Fitting a minibinder to a DUF2058 family protein

The surface this binder covers is a patch of strands and neighbouring loops on a DUF2058 family protein from a Deltaproteobacteria bacterium. It mixes aromatic and aliphatic side chains with arginines.

Target sequence: MQNLRDKLLKAGLVDRKKKKKIEHQQRLARQGRKPDDAEAERQRQERYLRQLEEKKRRDRARQQAEQARRRQEAELAARQQQEQRQRQRQEAERERRRRQARRILAGNMFLPARPGPVAFHFVSRSGGIRRLMLSTGLVHDLSRGLLAICQLPARDRERIGLVRRDVARQLLELDAGLVRFFVTEDEEPLVGLPPVEAAAPPSGSPRTLFHLSARAGAGERRER

Starting minibinder, 93 residues: SEDDEILLELLEKQSNGEKLSEEEKEEYGELLSKLLTRHHKLLNKIFSKLDKEENGETAEEVIMMFLKFSSKHKNPDKDSEKKFEKIVKEEFN

Predicted structure:
């Protein structure tokens, strides 16, 4: 005798009975109705299903629009971040070039220990006309473009000195504002004045730069 | 030239006591540096003959005179330069 099986079957039978009863009552209600009542209920149910499908479409469209908007926002943010990084890299590179120019100038700038008899004028970074007292040899080399006048940015004091043409060309590429006077091929007379003589680059004869301890402009002249 | 006219305008502003903007100061410095470099032989000769003891205003006046002189003498030669030197000498003695 299977008393446990009968108990489980009875529990399952009650659930089946409930379900069958509900289905039977629904079927009887549908069969007992007039044709007009059955169609009205069918139409009501069809409207409900259409409304449900419309809501699903609207929800999907809204969700797709939200996703599209979030992708656009992410793309815009990524672009802005990339542009900011690129701008920061460019700013850092400019600052590195300025530091390099100052190091090059500081390591190559010279001024004779004693002033010479000739005043040579230039325009400072502040816009004022200033002068250096130089030997005739240094003035000659400046006039030929073998030397340039440069100015280091100073806290509260000017550092003004001379550099060789090759250094001046490097400084023009890195930070042109350090170069205050330099005769180049790019300088043409506007008013029919004769062109400033452009010296050839000092290839193998930096006469004015070796002899800071002895005399200004000594490279072409032997001083005794 | 265009640079010379701009520089002359900026010099005239300063001589009238007007203050230059920061942009105008930078442009002034650049244009003046180019002019002085281009004509360094003549201008240094003139400045050395003038009173050497703190004549920044005199130097600016000489530059203004040079710009006006250059505009009238499109093809100067050594005689034109000597004329200009004489004009400056008579003005500042």

Initially, the binder's second helix lies against target residues Phe120 to Val123, Ile129, Phe181 and Val183, and the following loop reaches target Arg131. All structures and outcomes here are computed, not measured. Each step makes replacements in the working design, the best one so far, and every replacement is in the binder.

How does p.Leu36Gly + p.His73Trp + p.Pro76Gly change affinity?

Result: It is predicted to lower it sharply. Binder Leu36, in the second helix, rests against target His121 and Phe122, while the two loop positions hardly engage the target. The variant cannot be placed reliably. Losing leucine's hydrophobic bulk is a plausible cause, though the loop replacements may contribute.

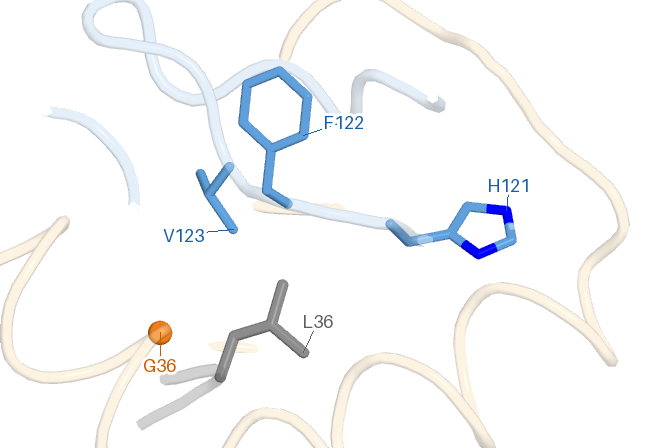
The p.Leu36Gly site, with the old side chain gray, the new orange, and target His121, Phe122 and Val123 blue. These views use one predicted model apiece and draw its polar contacts as dashes; the description keeps to bonds found in a majority of the models.

Does p.Leu36Ile + p.His39Leu + p.Ile63Val favour or disfavour binding?

Result: It strongly disfavours predicted binding. Beforehand, binder His39 meets target Leu193, and Ile63, in the third helix, grazes target Ile129. Afterwards, no convincing complex emerges. Isoleucine branches closer to the backbone than leucine and may fit position 36 poorly, but its effect is not isolated.

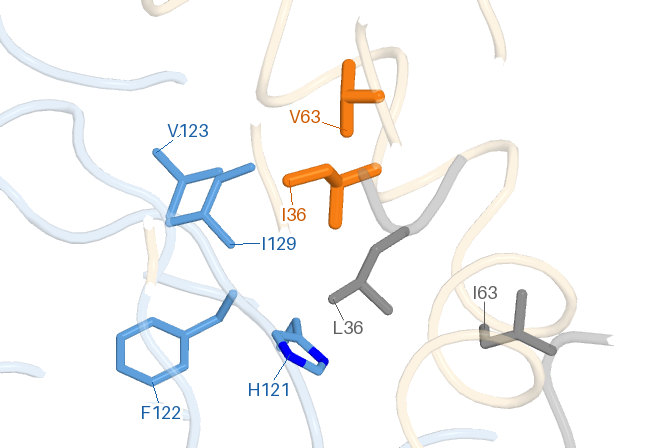
The p.Leu36Ile + p.Ile63Val sites with target His121, Phe122, Val123 and Ile129.

True or false: would p.His40Ile + p.Ala59Trp + p.Lys74Tyr outperform the working design?

Result: False, it is expected to underperform badly. Binder His40 sits against target Phe120 and Phe181 and hydrogen-bonds to Ser143, a bond isoleucine's side chain cannot make. Tryptophan could also crowd target Ile129, where binder Ala59 fits. With the variant's placement uncertain, both explanations are tentative.

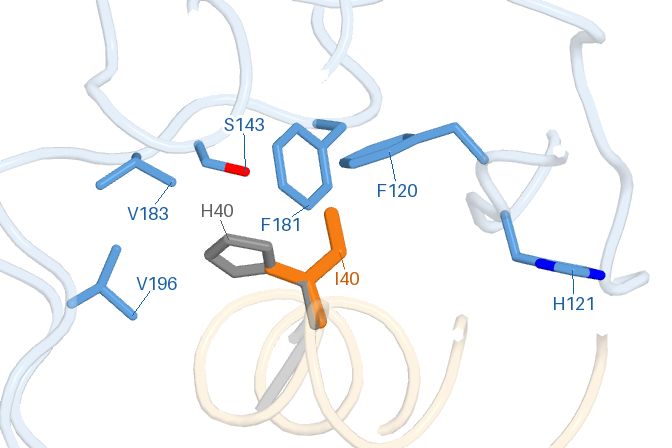
The p.His40Ile site, overlaid on the earlier pose, with target Phe120, Ser143, Phe181 and Val196.

Up, down, or flat: binding after p.Lys52Val?

Result: Up, in the prediction. Lys52, in the binder's loop, makes a backbone hydrogen bond to target Arg131, whereas valine only brushes target His121. The binder shifts, however: its Leu36 gains target Val123, its Phe47 gains Ile129, and its Asp51 forms a salt bridge with Arg131. Removing a positive charge near that arginine may permit this fit. Val52 is carried forward.

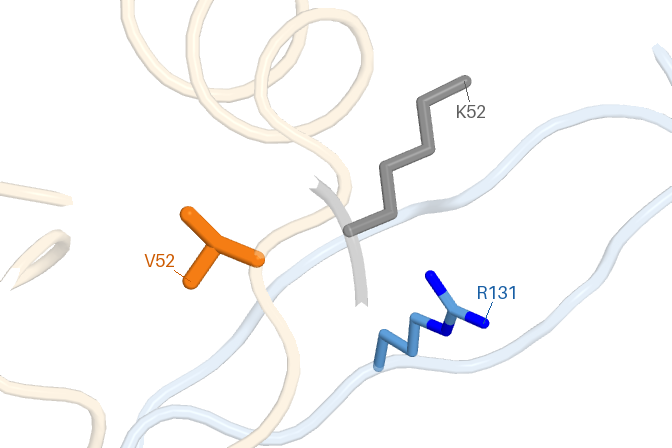
The p.Lys52Val site with target Arg131.

Would the binder bind better or worse after p.Leu32Ala + p.Leu35Glu?

Result: Worse, as modelled. Binder position 32 still touches target Val123, and position 35 has no lasting contact either way, but the binder adopts a different pose. Alanine may cover the hydrophobic valine less well than leucine does.

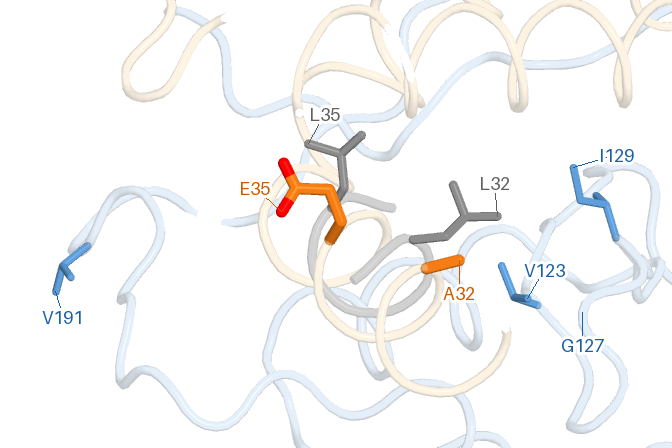
The p.Leu32Ala + p.Leu35Glu sites with target Val123, Gly127, Ile129 and Val191.

How does p.Asn44Leu + p.Phe47Leu + p.Glu54Asp change affinity?

Result: Predicted affinity falls steeply. Binder Asn44 hydrogen-bonds to both the backbone and side chain of target His121. Leucine cannot, and lies against target Phe120 and Val139. Binder position 47 loses target Ile129, and the loop's Asp51 salt bridge breaks as the pose moves. The missing hydrogen bonds probably account for part of the damage.

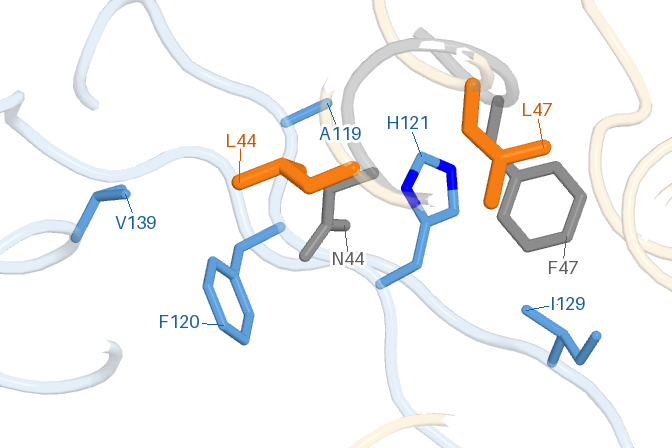
The p.Asn44Leu + p.Phe47Leu sites with target Phe120, His121, Ile129 and Val139.

Does p.Val52Leu favour or disfavour binding?

Result: It does neither, by prediction. The backbone hydrogen bond to target Arg131 returns, and binder Ser33 gains a bond to target Arg180, without evident benefit. Either aliphatic residue seems acceptable at position 52, and valine stays.

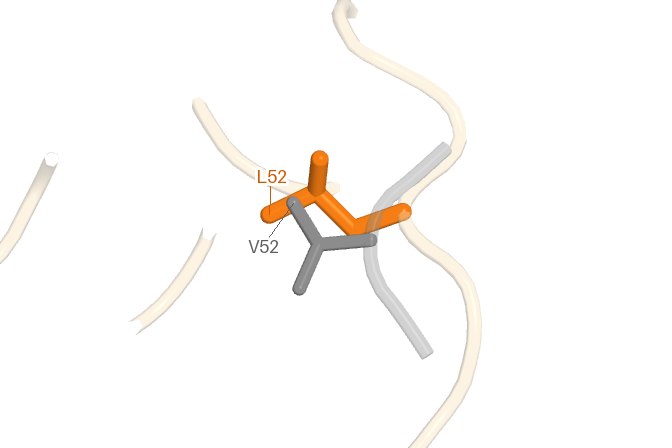
The p.Val52Leu site, with no target residue near enough to draw.

True or false: would p.Val52Asp + p.Asn55Ala outperform the working design?

Result: False, it is predicted to underperform. Aspartate might seem a natural partner for target Arg131, yet it only skims it, while binder Asp51 and Glu53 lose their salt bridges to that arginine. Position 55 makes no stable contact. Another acid may unsettle an already acidic loop, though losing Asn55 could also reshape it.

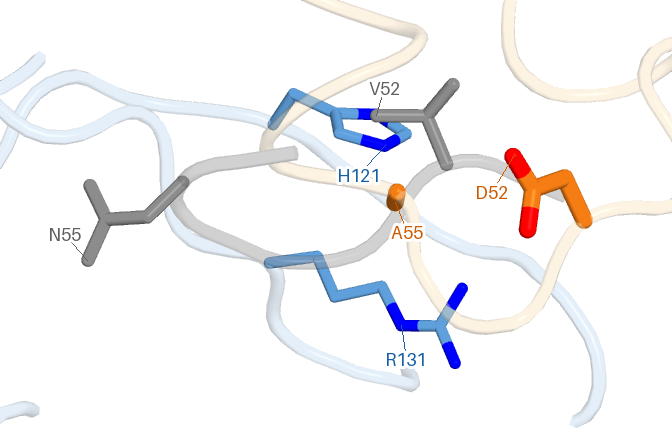
The p.Val52Asp + p.Asn55Ala sites with target His121 and Arg131, the old binder overlaid on the new pose.

Up, down, or flat: binding after p.Leu35Gly + p.Leu36Lys?

Result: Far down, as computed. No dependable pose remains. Lysine brings a charge to where binder Leu36 nestles against target His121, Phe122 and Val123, and glycine tends to weaken helices. Either could be responsible.

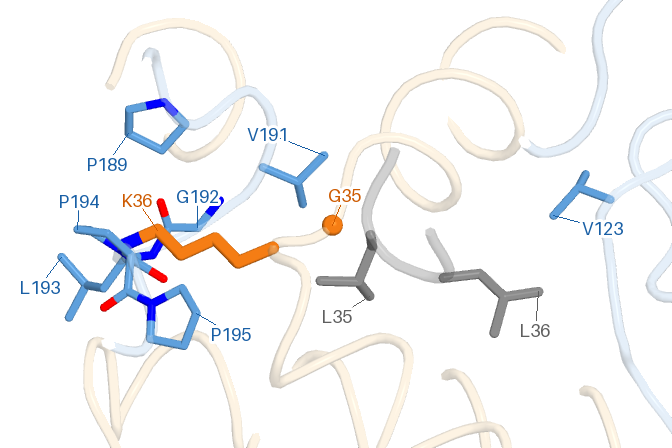
The p.Leu35Gly + p.Leu36Lys sites, overlaid on the earlier pose, with target Val123, Val191 and Leu193.

Would the binder bind better or worse after p.Ser33Gln + p.Glu53Leu?

Result: Better, the prediction says. Binder Ser33 touches target Val123 and bonds to the backbone of Arg180. The longer glutamine adds hydrogen bonds to that arginine's side chain and the backbone of target Val179. Binder Leu53 gives up a salt bridge but lies along both target Arg130 and Arg131, plausibly using their hydrocarbon stems. The credit cannot be divided, and both replacements are kept.

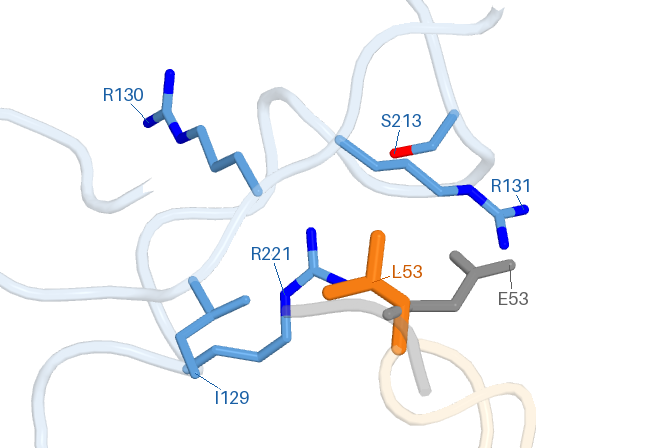
The p.Glu53Leu site with target Ile129, Arg130 and Arg131, the old binder overlaid on the new pose.

How does p.Tyr28Phe + p.Phe47Met change affinity?

Result: It is expected to lower it. Binder position 28 grazes target Gly127 either way. Met47 keeps target His121 but loses Ile129, and the pose shifts, costing binder His40 its bond to target Ser143. A broad aromatic ring may span His121 and Ile129 better than a flexible chain.

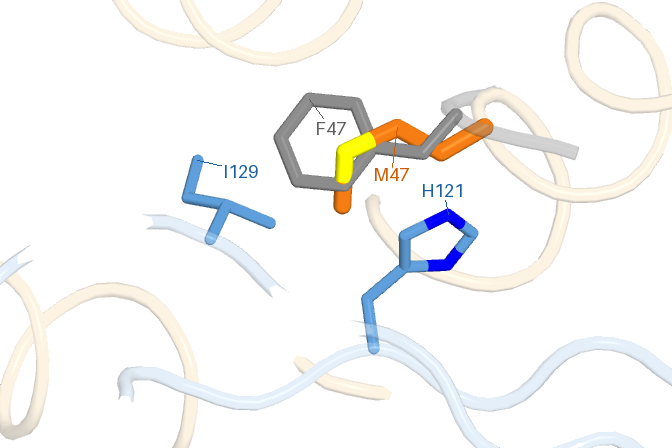
The p.Phe47Met site with target His121 and Ile129.

Does p.Ser48Leu + p.Ala59Ile favour or disfavour binding?

Result: It heavily disfavours modelled binding. Binder Ser48 lightly touches target Ala119 and His121, as binder Ala59 does target Ile129. With both enlarged, the binder finds no trustworthy placement, suggesting that at least one site lacks room.

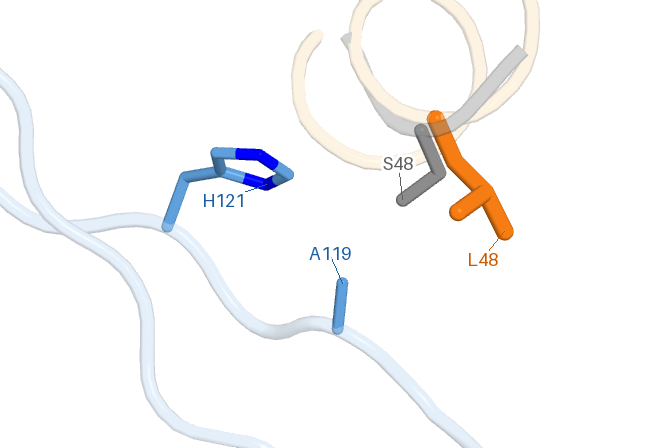
The p.Ser48Leu site, overlaid on the earlier pose, with target Ala119 and His121.

True or false: would p.Gln33Arg + p.Leu36Met + p.Glu81Gln outperform the working design?

Result: True, it is predicted to outperform it. Binder Met36 keeps target Val123 and trades Phe122 for His121. Arg33 still touches target Val123 and Arg180, but loses glutamine's hydrogen bonds and brings like charges together. Position 81, in the fourth helix, has no persistent contact before or after. These contacts do not readily explain the gain. All three replacements are carried forward.

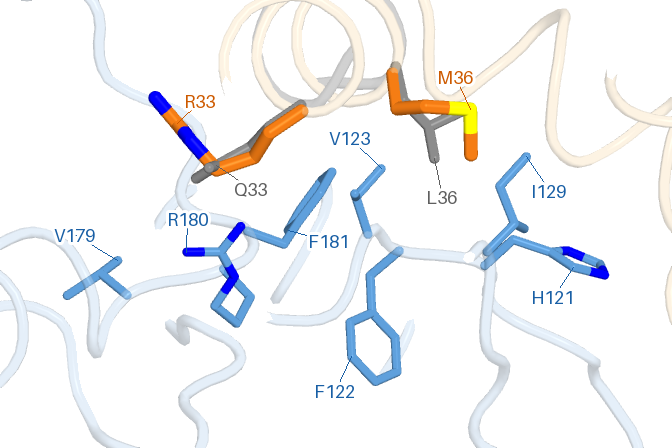
The p.Gln33Arg + p.Leu36Met sites with target His121, Phe122, Val123 and Arg180.

Up, down, or flat: binding after p.Gly29Lys + p.Thr37Ile + p.Glu54Asp?

Result: Flat, as predicted. Binder Lys29 reaches target Ser126 and Gly127, Ile37 covers target Phe181 and Val183 as threonine does, and Asp54 gains a salt bridge with target Arg207. Extra contacts need not improve a design, and these replacements are dropped.

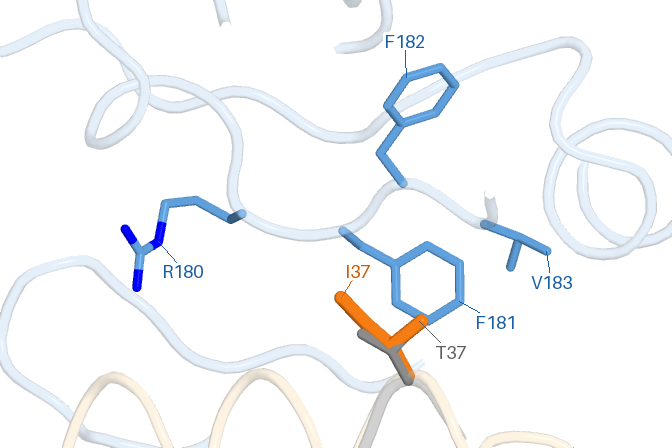
The p.Thr37Ile site with target Phe181 and Val183, the old binder overlaid on the new pose.

Would the binder bind better or worse after p.His40Thr + p.Asp51Tyr?

Result: Worse, in the computed comparison. The smaller Thr40 keeps target Phe181 but loses Phe120. Tyr51 forfeits the salt bridge with target Arg131, and binder Leu53 comes away from both Arg130 and Arg131. Losses in the helix and the loop may each matter.

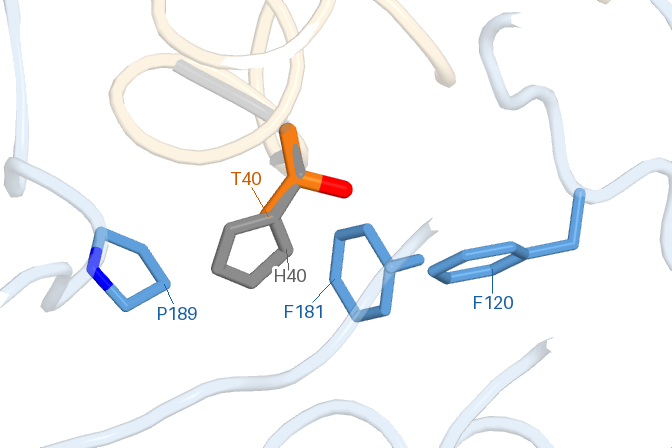
The p.His40Thr site with target Phe120, Phe181 and Pro189, the old binder overlaid on the new pose.

How does p.Glu60Tyr change affinity?

Result: Predicted affinity stays about the same. Tyrosine reaches from the third helix to target Ile129, where glutamate has no regular contact, and the shifted binder gains hydrogen bonds elsewhere. But its Thr37 loses target Val183, its Phe47 loses Ile129, and its Leu53 loses Arg130. Gains and losses appear to cancel, and Glu60 stays.

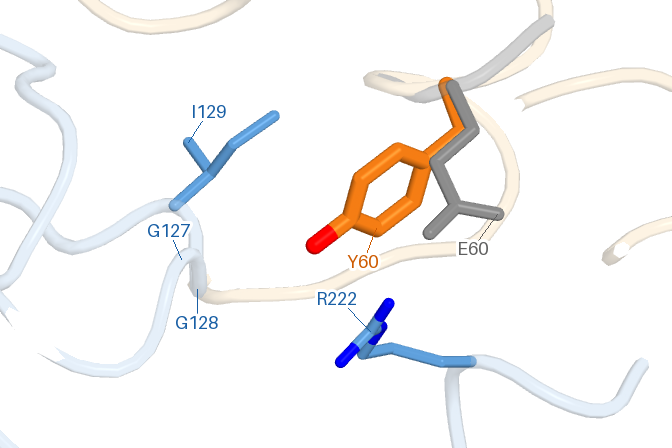
The p.Glu60Tyr site with target Gly127, Gly128 and Ile129, the old binder overlaid on the new pose.

The best design overall comes from the thirteenth step and differs from the start by p.Ser33Arg + p.Leu36Met + p.Lys52Val + p.Glu53Leu + p.Glu81Gln. It is predicted to bind far better than the starting design, with a confidently modelled interface.

Final sequence: SEDDEILLELLEKQSNGEKLSEEEKEEYGELLRKLMTRHHKLLNKIFSKLDVLENGETAEEVIMMFLKFSSKHKNPDKDSQKKFEKIVKEEFN

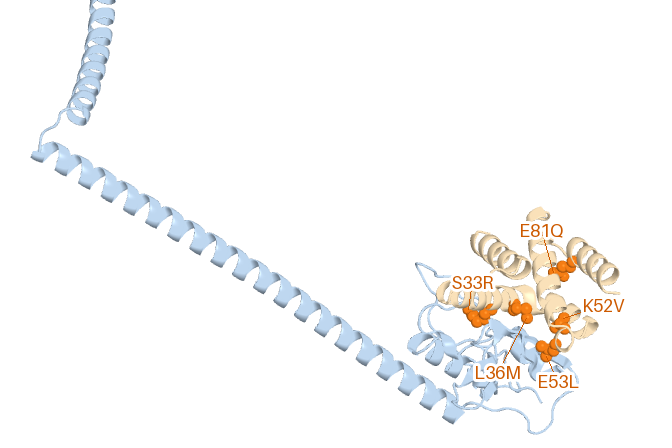
The final complex, with the target pale blue, the binder pale orange, and side chains that differ from the start as orange spheres.

The predictions favour a binder whose second helix carries the interface. They prefer leucine at 32 against target Val123 and Ile129, methionine or leucine at 36 beside target Val123, and phenylalanine at 47 across target His121 and Ile129. Threonine or isoleucine at 37 covers target Phe181 and Val183. Polar residues belong here too: histidine at 40 against target Phe120 and Phe181, asparagine at 44 bonding to target His121, and a long arginine or glutamine at 33 alongside target Arg180.

In the binder's loop, the predictions favour aspartate at 51 paired with target Arg131, valine or leucine at 52, and leucine at 53 along target Arg130 and Arg131. The warnings are less certain, since most come from combined replacements. They point away from charge at 52, from glycine, isoleucine or lysine at 36, from shrinking 32, from replacing His40, Asn44 or Phe47, and from added bulk at 48 and 59.